Nanobody substitutions against a bacterial oxidoreductase

The surface this nanobody covers is mostly loops, with a few helical residues, and mixes exposed hydrophobic side chains with polar ones. It belongs to a bacterial SDR family NAD(P)-dependent oxidoreductase. All structures and binding effects here are computed; no design has been made or tested.

Target: MKTFLSIGTGPGIGLATAKRFAHEGFHVIISGRNKEKQEAMREELAKDGFSVEAIILDASNLEAVRSTILEMSTQHEGVDVLHYNAAAMHQASIGSQNMDTFLPDLATNVGGALVAIQTLEPIMTKQGAGSILLTGGLFATDPNPEYLSLSIGKAAIRNLAYGLFKPFKQKNIHVATVTVAAFVEANSAASKNIADAFWGLHTSDPKEWEAEITYSEN

Starting nanobody: QVQLVESGGGSVQPGGSLRLSCVVSGYLSGNYIVGWFRQVPGKGLEWVSGILLSNGITYYADSVKGRFTISQDNAKNTVYLQMNSLKPEDTAMYYCAAVLPGYYSYEDASYWGKGTQVTVSS

Folding the sequences together gives this model.
């Protein structure tokens, strides 16, 4: 049974993507900061007969990200797919940025993704295959001045996908982002279509791999 | 300060039409999605429709596709929701909101209007 690990599993894109991989027979590990929310989503997936577990994980705690990946890899004999979906934001003008939240936001939006990829690289190299799938966003190329920690984060996510695409492809690891340019509600057509896009990135022929695809529903 | 002010609600018979307006005052970045949520008594908020201000791309909930049309008039800083073929189940308080692309929950909306009531009954 292949293993799918979601870091920052929310009820929209995160849950839809986890559900999509569960339908394909993956053991699904969901994670987030809120125990009650993660357990509710785990119960929803388990009710449909899927193999699922939930972990409490704060993606801004970089050591916790590393140790969690190592533990899951040990318990499940590897990690076949990572979905990094964690994002943090705080609305503020440039003059009112709060450093008590700005740097932790960057830890979630950038640092956690970097550490997750860094930890998985030797694991997936030894496995001979892997997919590292990153939830991107419109703010990567069209930033919002009221959401700079998120905007910088989405730019960094895009930069990770492009910067690592070629060297990781040489190791048979697909690093890619889906740039979301739409409002996505839980259990919506948009959430399901984005989940299908992540599945497509995982299953695509290496000759056709892309570093980025854009989702804009219309 | 950004403010969203709705208007155009009212009562109409099934099959009727209404046009809601949301006037945006103050500076709002073009990469916001401005649109509509509704609250039916006894249910949570439901997303209805939105428009990405910078390029005019429109989004619709499945329950309203083909019946509702969202549009914008940049000269008037106004977003419109044309509601046709109205049904009793469309009865709700309609709120204009400014939200972000991606999924961050409607509880994370940056700005909300006060709402306008739409009632569809015979």
């Amino acid at each position: 049974m292949k293993t799918f690990l979601s870091i920052g599993t929310g009820p929209g894109i995160g849950l839809a993507t986890a559900k999509r991989f569960a339908h394909e027979g993956f053991h699904v590990i969901i994670s987030g900061r809120n125990k009650e929310k993660q357990e509710a989503m785990r119960e929803e997936l388990a009710k449909d007969g899927f193999s699922v577990e939930a972990i409490i994980l704060d993606a801004s705690n970089l050591e916790a990200v590393r140790s969690t990946i190592l533990e899951m890899s040990t318990q499940h004999e590897g990690v076949d797919v990572l979905h990094y979906n964690a994002a943090a934001m705080h609305q503020a003008s440039i003059g009112s940025q709060n450093m008590d939240t700005f740097l932790p936001d960057l830890a979630t939006n950038v640092g956690g993704a970097l550490v997750a990829i860094q930890t998985l690289e030797p694991i997936m190299t030894k496995q001979g295959a892997g997919s590292i799938l990153l939830t991107g966003g419109l703010f990567a190329t069209d930033p919002n001045p009221e959401y700079l920690s998120l905007s910088i984060g989405k730019a960094a996510i895009r930069n990770l996908a492009y910067g690592l695409f070629k060297p990781f492809k040489q190791k048979n690891i697909h690093v890619a982002t889906v740039t979301v340019a739409a409002f996505v509600e839980a259990n919506s057509a948009a959430s399901k279509n984005i989940a299908d896009a992540f599945w497509g990135l995982h299953t695509s022929d290496p000759k056709e791999w892309e570093a980025e695809i854009t989702y804009s529903e219309n | 300060q950004v403010q969203l002010v709705e208007s155009g609600g009212g009562s109409v018979q099934p099959g009727g039409s209404l046009r809601l307006s949301c006037v945006v005052s103050g500076y709002l970045s073009g990469n916001y999605i401005v649109g509509w949520f509704r609250q039916v008594p006894g249910k949570g908020l439901e997303w209805v429709s939105g428009i990405l201000l910078s390029n005019g791309i429109t989004y619709y909930a499945d329950s309203v596709k083909g019946r509702f049309t969202i549009s914008q008039d940049n000269a008037k800083n106004t977003v419109y929701l044309q509601m046709n073929s109205l049904k009793p189940e469309d009865t709700a308080m309609y709120y204009c909101a400014a939200v972000l692309p991606g999924y961050y929950s409607y509880e994370d909306a940056s700005y909300w209007g006060k709402g306008t009531q739409v009632t569809v009954s015979s």

Numbering runs sequentially along each chain, without an antibody scheme. Substitutions are always in the nanobody, and each trial is compared with the working design, the best so far.

Trial 1. What does p.Ile33Tyr + p.Ile57Tyr + p.Ser110Tyr do? Prediction: the calculation strongly disfavors it. Before the change, CDR1 Ile33 rests against target Ala182 and Phe183, CDR2 Ile57 grazes the target's C-terminus, and CDR3 Ser110 hydrogen-bonds to target Tyr147. Tyrosine may be too bulky, but the variant has no reliable pose to show it.

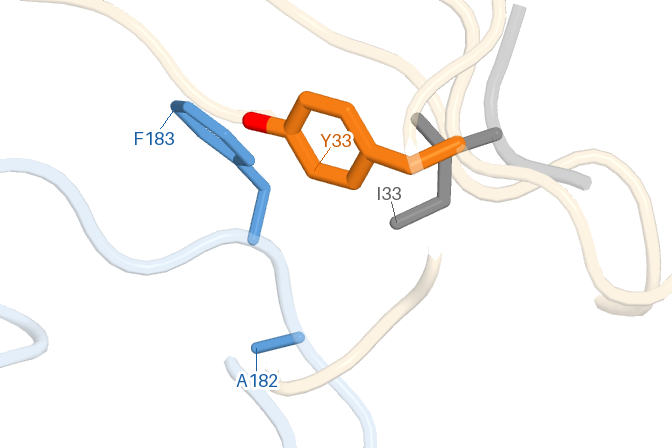
p.Ile33Tyr beside target Ala182 and Phe183, with the old side chain gray, the new orange and the target blue. Here and below, any dashes link polar atoms that lie close in one sampled model; some don't hold up in repeat predictions, and the text doesn't count them.

Trial 2. How does p.Asn31Tyr + p.Ile33Met fare in CDR1? Prediction: it is heavily disfavored. Asn31 hydrogen-bonds to target Asn144 and the backbone of Asp142 and Pro143, an arrangement a long aromatic side chain is unlikely to reproduce. Methionine keeps position 33 hydrophobic, but no convincing pose emerges.

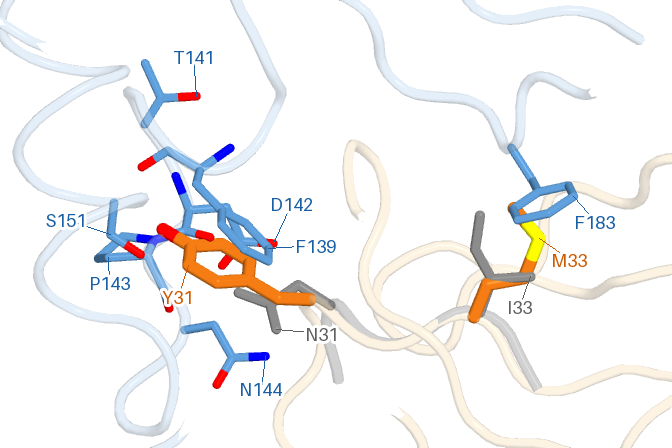
p.Asn31Tyr + p.Ile33Met, laid onto the earlier pose, near target Asp142, Asn144 and Phe183.

Trial 3. What follows from p.Tyr32Asp + p.Leu100Phe + p.Tyr103Thr + p.Tyr104Val? Prediction: the calculation goes sharply against it. Tyr32 hydrogen-bonds to target Glu146, which might repel aspartate. In CDR3, Leu100 and Tyr104 cover target Met89, while Tyr103 lies against Pro11 and Val184. The variant's placement is uncertain, leaving the cause open.

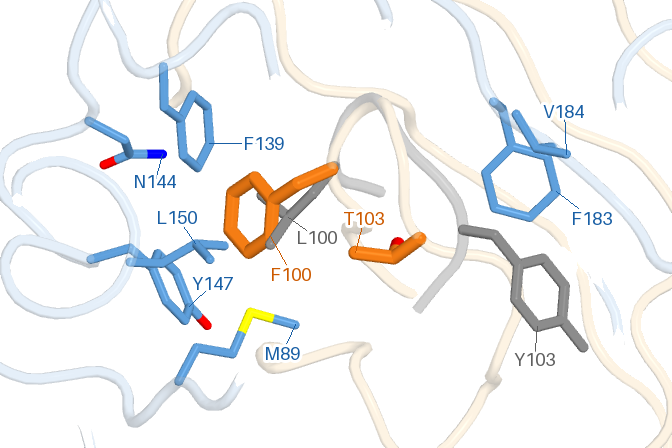
p.Tyr103Thr and p.Leu100Phe with target Met89, Phe139, Tyr147 and Val184.

Trial 4. And p.Tyr59Phe + p.Leu100Thr? Prediction: this pair is strongly disfavored. CDR2 Phe59 keeps its packing but cannot hydrogen-bond to the target's Ala181 backbone. Thr100 still touches target Phe139 and Tyr147 but loses Met89, suggesting it covers this hydrophobic patch poorly. New contacts from nanobody Tyr104 to target Val184 and Glu185 evidently do not compensate.

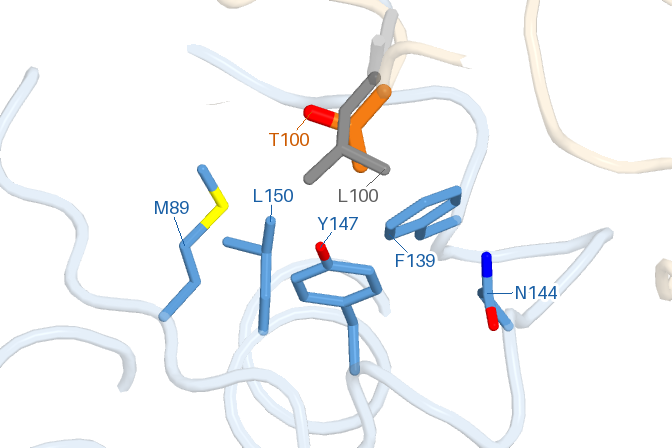
p.Leu100Thr among target Met89, Phe139 and Tyr147.

Trial 5. What comes of p.Ser29Ile + p.Gly102Asn + p.Tyr103Asp + p.Tyr111Leu? Prediction: the calculation disfavors it by a wide margin. Ser29 touches target Pro145, Gly102 pairs backbone to backbone with target Ala182 and Val184, and Tyr111 hydrogen-bonds to target Gln91 and Glu146. Leucine cannot make those bonds, and asparagine may crowd the pairing, though no dependable pose confirms this.

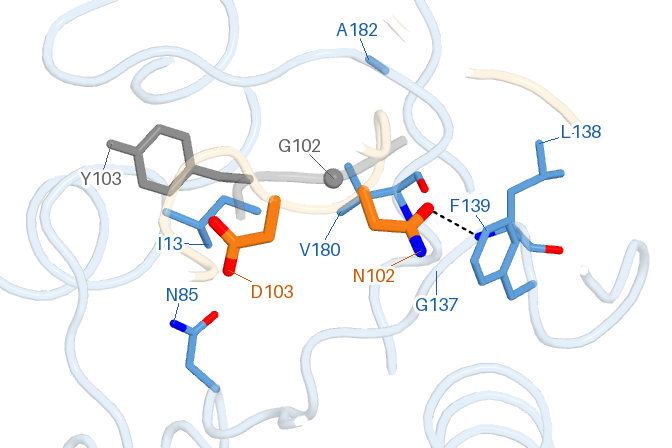
p.Tyr103Asp and p.Gly102Asn near target Ile13, Asn85, Val180 and Ala182.

Trial 6. Where does p.Ser54Gly + p.Leu100Gly + p.Pro101Ile + p.Tyr103Phe stand? Prediction: it is strongly disfavored. CDR2 Ser54 only brushes the target, but Leu100 and Pro101 both press on target Phe139. Removing the leucine side chain and the rigid proline could loosen CDR3; the variant finds no settled position.

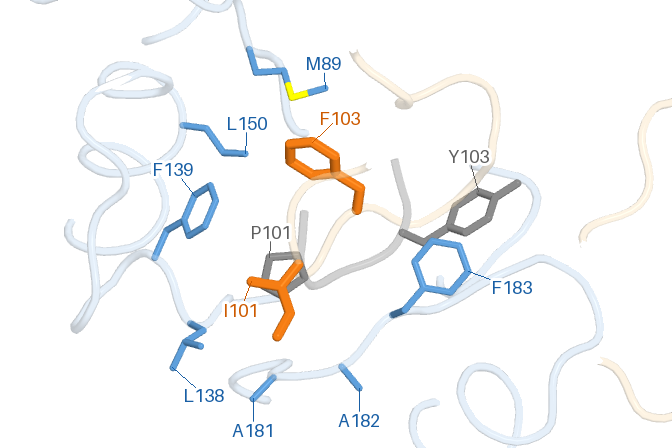
p.Tyr103Phe and p.Pro101Ile with target Leu138, Phe139 and Ala181.

Trial 7. What is the effect of p.Gly30Ser + p.Gly102Ala + p.Glu107Asp? Prediction: the calculation weighs heavily against it. Neither Gly30 nor Glu107 touches the target steadily, so suspicion falls on Gly102, where even a methyl group might disturb the backbone pairing. Without a trustworthy pose, this remains an inference.

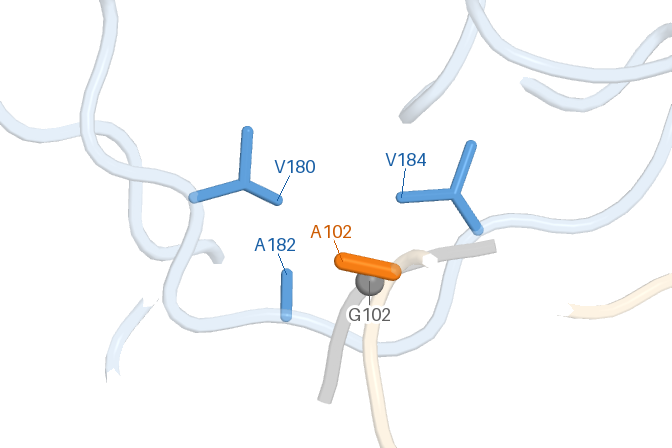
p.Gly102Ala beside target Val180, Ala182 and Val184.

Trial 8. How does p.Asn55Ser + p.Tyr59Phe perform in CDR2? Prediction: it is favored and becomes the working design. Position 55 has no steady target contact either way. Phe59 stays against target Ala182 and Glu217 but gives up the bond to Ala181, so the contacts do not explain the gain. Since Phe59 is tolerated here, p.Leu100Thr is the likelier problem in trial 4.

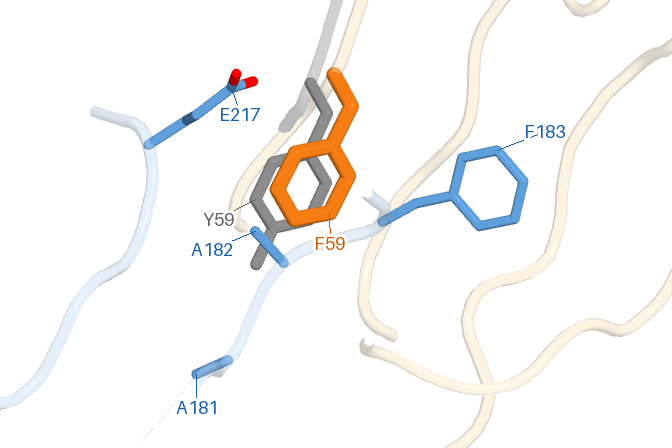
p.Tyr59Phe with target Ala181, Ala182 and Glu217.

Trial 9. What about p.Leu52Val + p.Tyr104Phe + p.Ser110Gly? Prediction: the combination is sharply disfavored. CDR2 Leu52 touches target Leu138, which valine may not reach. Position 104, beside target Met89 and Leu150, loses its hydroxyl, as does position 110, which bonds to Tyr147. No clear pose is available to separate these effects.

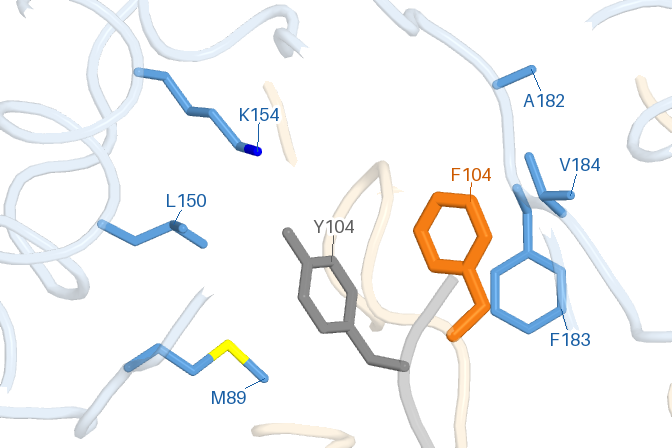
p.Tyr104Phe, laid onto the earlier pose, near target Met89, Leu150 and Lys154.

Trial 10. What happens with p.Tyr103Val + p.Tyr104Asp + p.Asp108Tyr in CDR3? Prediction: the calculation favors it, and it is carried forward. Position 104 leaves target Met89 and Leu150; its aspartate hydrogen-bonds to Asn85 and the backbone of Gly10, Gly12, Ile13 and Gly14. Such glycine-rich loops normally cradle a cofactor phosphate, so a carboxylate plausibly suits the site.

Val103 moves from the target's Pro11 and Val184 region to Met89, and position 108 moves from Met89 to Phe183. Nanobody Tyr106 gains target Pro11 and Lys37, while Gly102 loses its bond to Val184. The credit belongs to the set as a whole.

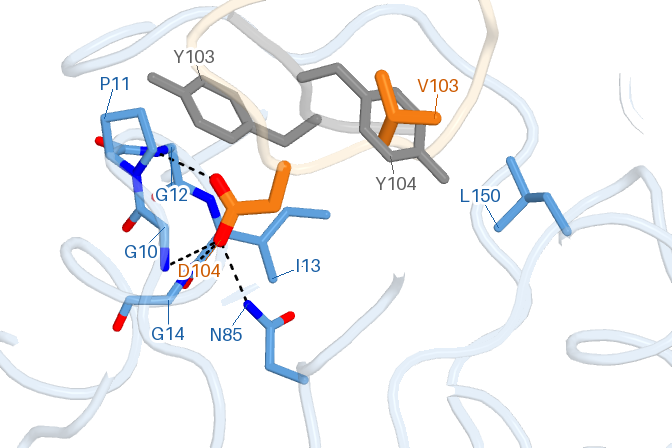
p.Tyr104Asp and p.Tyr103Val, with the old binder laid onto the new pose, near target Gly10 to Gly14 and Asn85.

Trial 11. What does p.Asn31Asp + p.Tyr111Asn bring? Prediction: it is heavily disfavored. Aspartate lacks the hydrogen-bond donor of Asn31 and would put negative charge beside target Asp142. Asn111 may fall short of tyrosine's partners, target Gln91 and Glu146. Both explanations are tentative because the pose is unresolved.

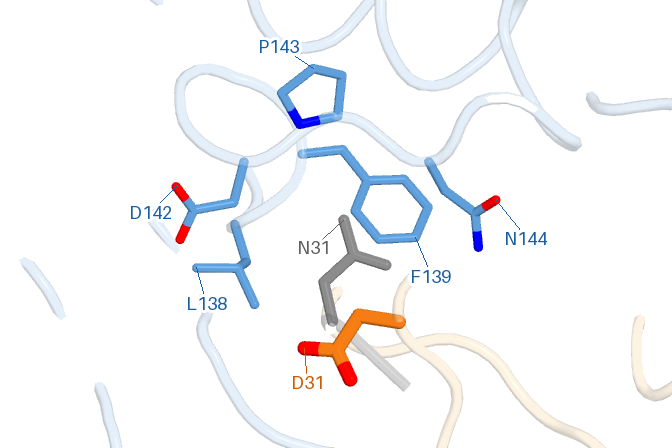
p.Asn31Asp beside target Asp142, Pro143 and Asn144.

Trial 12. How is p.Leu52Val + p.Pro101Ser + p.Gly102Ala judged? Prediction: the calculation strongly disfavors it. Leu52 and Pro101 share target Leu138, and Gly102 bonds to the target's Ala182 backbone. Less hydrophobic cover and an altered turn could both hurt, but the variant cannot be placed reliably.

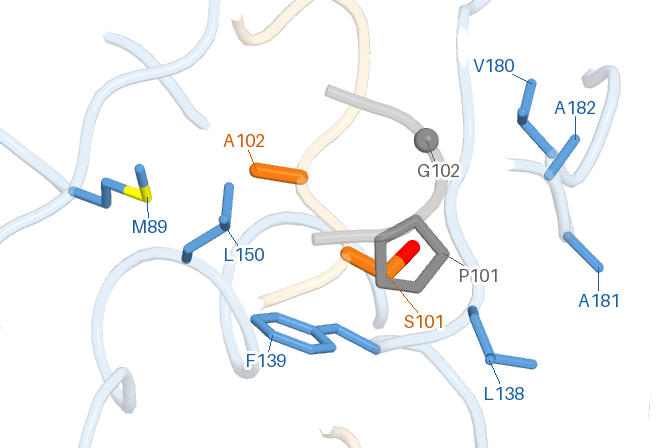
p.Pro101Ser and p.Gly102Ala with target Leu138, Phe139 and Ala182.

Trial 13. What results from p.Ser29Gln + p.Gly30Ala + p.Ile57Thr + p.Glu107Asp? Prediction: the set is favored and joins the working design. Gln29 packs against target Asn144 and Pro145, which serine now only grazes, and nanobody Asn31 gains a hydrogen bond to target Asp142. Ala30 has no steady contact; Thr57 and Asp107 remain marginal. A snugger CDR1 may explain the gain.

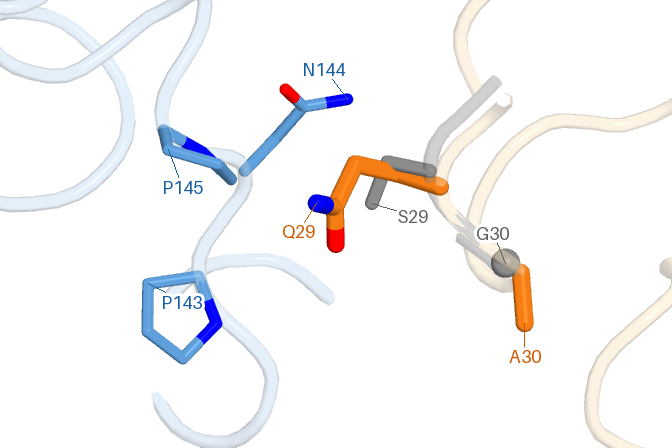
p.Ser29Gln and p.Gly30Ala near target Pro143, Asn144 and Pro145.

Trial 14. What does p.Tyr32Asp + p.Phe59Tyr + p.Asp104Glu + p.Ser105Leu yield? Prediction: it is disfavored by a large margin. Glu104 keeps the charge but may be too long for the target's glycine-rich loop, and Asp32 removes a ring lying against target Tyr147. Position 59 regains its hydroxyl, and marginal position 105 gains bulk. No credible pose distinguishes these changes.

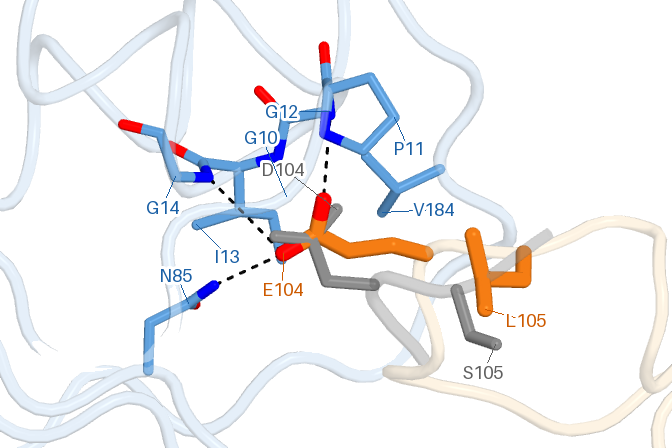
p.Asp104Glu and p.Ser105Leu by target Gly10 to Gly14 and Asn85.

Trial 15. How does p.Asn31Trp + p.Tyr32Glu turn out? Prediction: the calculation comes down hard against it. Tryptophan probably cannot match Asn31's bonds to target Asp142, Pro143 and Asn144, while glutamate could repel Tyr32's partner, target Glu146. The variant's pose is too uncertain to check.

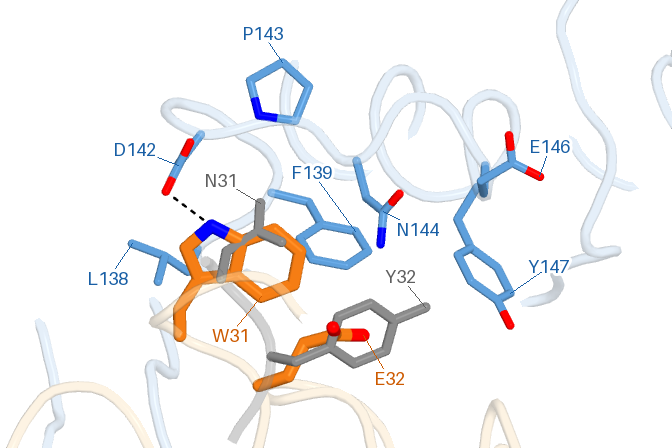
p.Asn31Trp + p.Tyr32Glu with target Asp142, Asn144, Glu146 and Tyr147.

The best design combines trials 8, 10 and 13. The calculation strongly favors it over the start and models its interface with confidence.

Final nanobody: QVQLVESGGGSVQPGGSLRLSCVVSGYLQANYIVGWFRQVPGKGLEWVSGILLSSGTTFYADSVKGRFTISQDNAKNTVYLQMNSLKPEDTAMYYCAAVLPGVDSYDYASYWGKGTQVTVSS

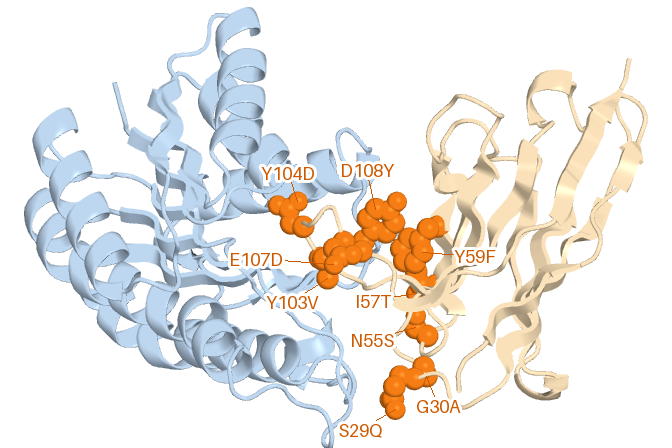
The final complex, target pale blue and nanobody pale orange, with side chains that differ from the start as orange spheres.

For this target, the predictions favor hydrophobic cover from nanobody Leu52, Leu100, Pro101 and Val103 over target Met89, Leu138 and Phe139. Nanobody Ile33, Phe37, Trp47, Val99 and Tyr108 surround target Phe183, with Phe59 alongside on Ala182.

The favored polar anchors are a short carboxylate at nanobody 104 for the target's glycine-rich loop, an amide at 31 for target Asp142 to Asn144, and hydroxyls at 32, 110 and 111 for target Glu146 and Tyr147. Glutamine suits position 29.

The predictions argue against any side chain at nanobody 102, acids or large rings at 31, acids at 32, replacing Leu100 or Pro101, and shortening Leu52 or Tyr111. Each warning rests on combined substitutions, so no single cause is established.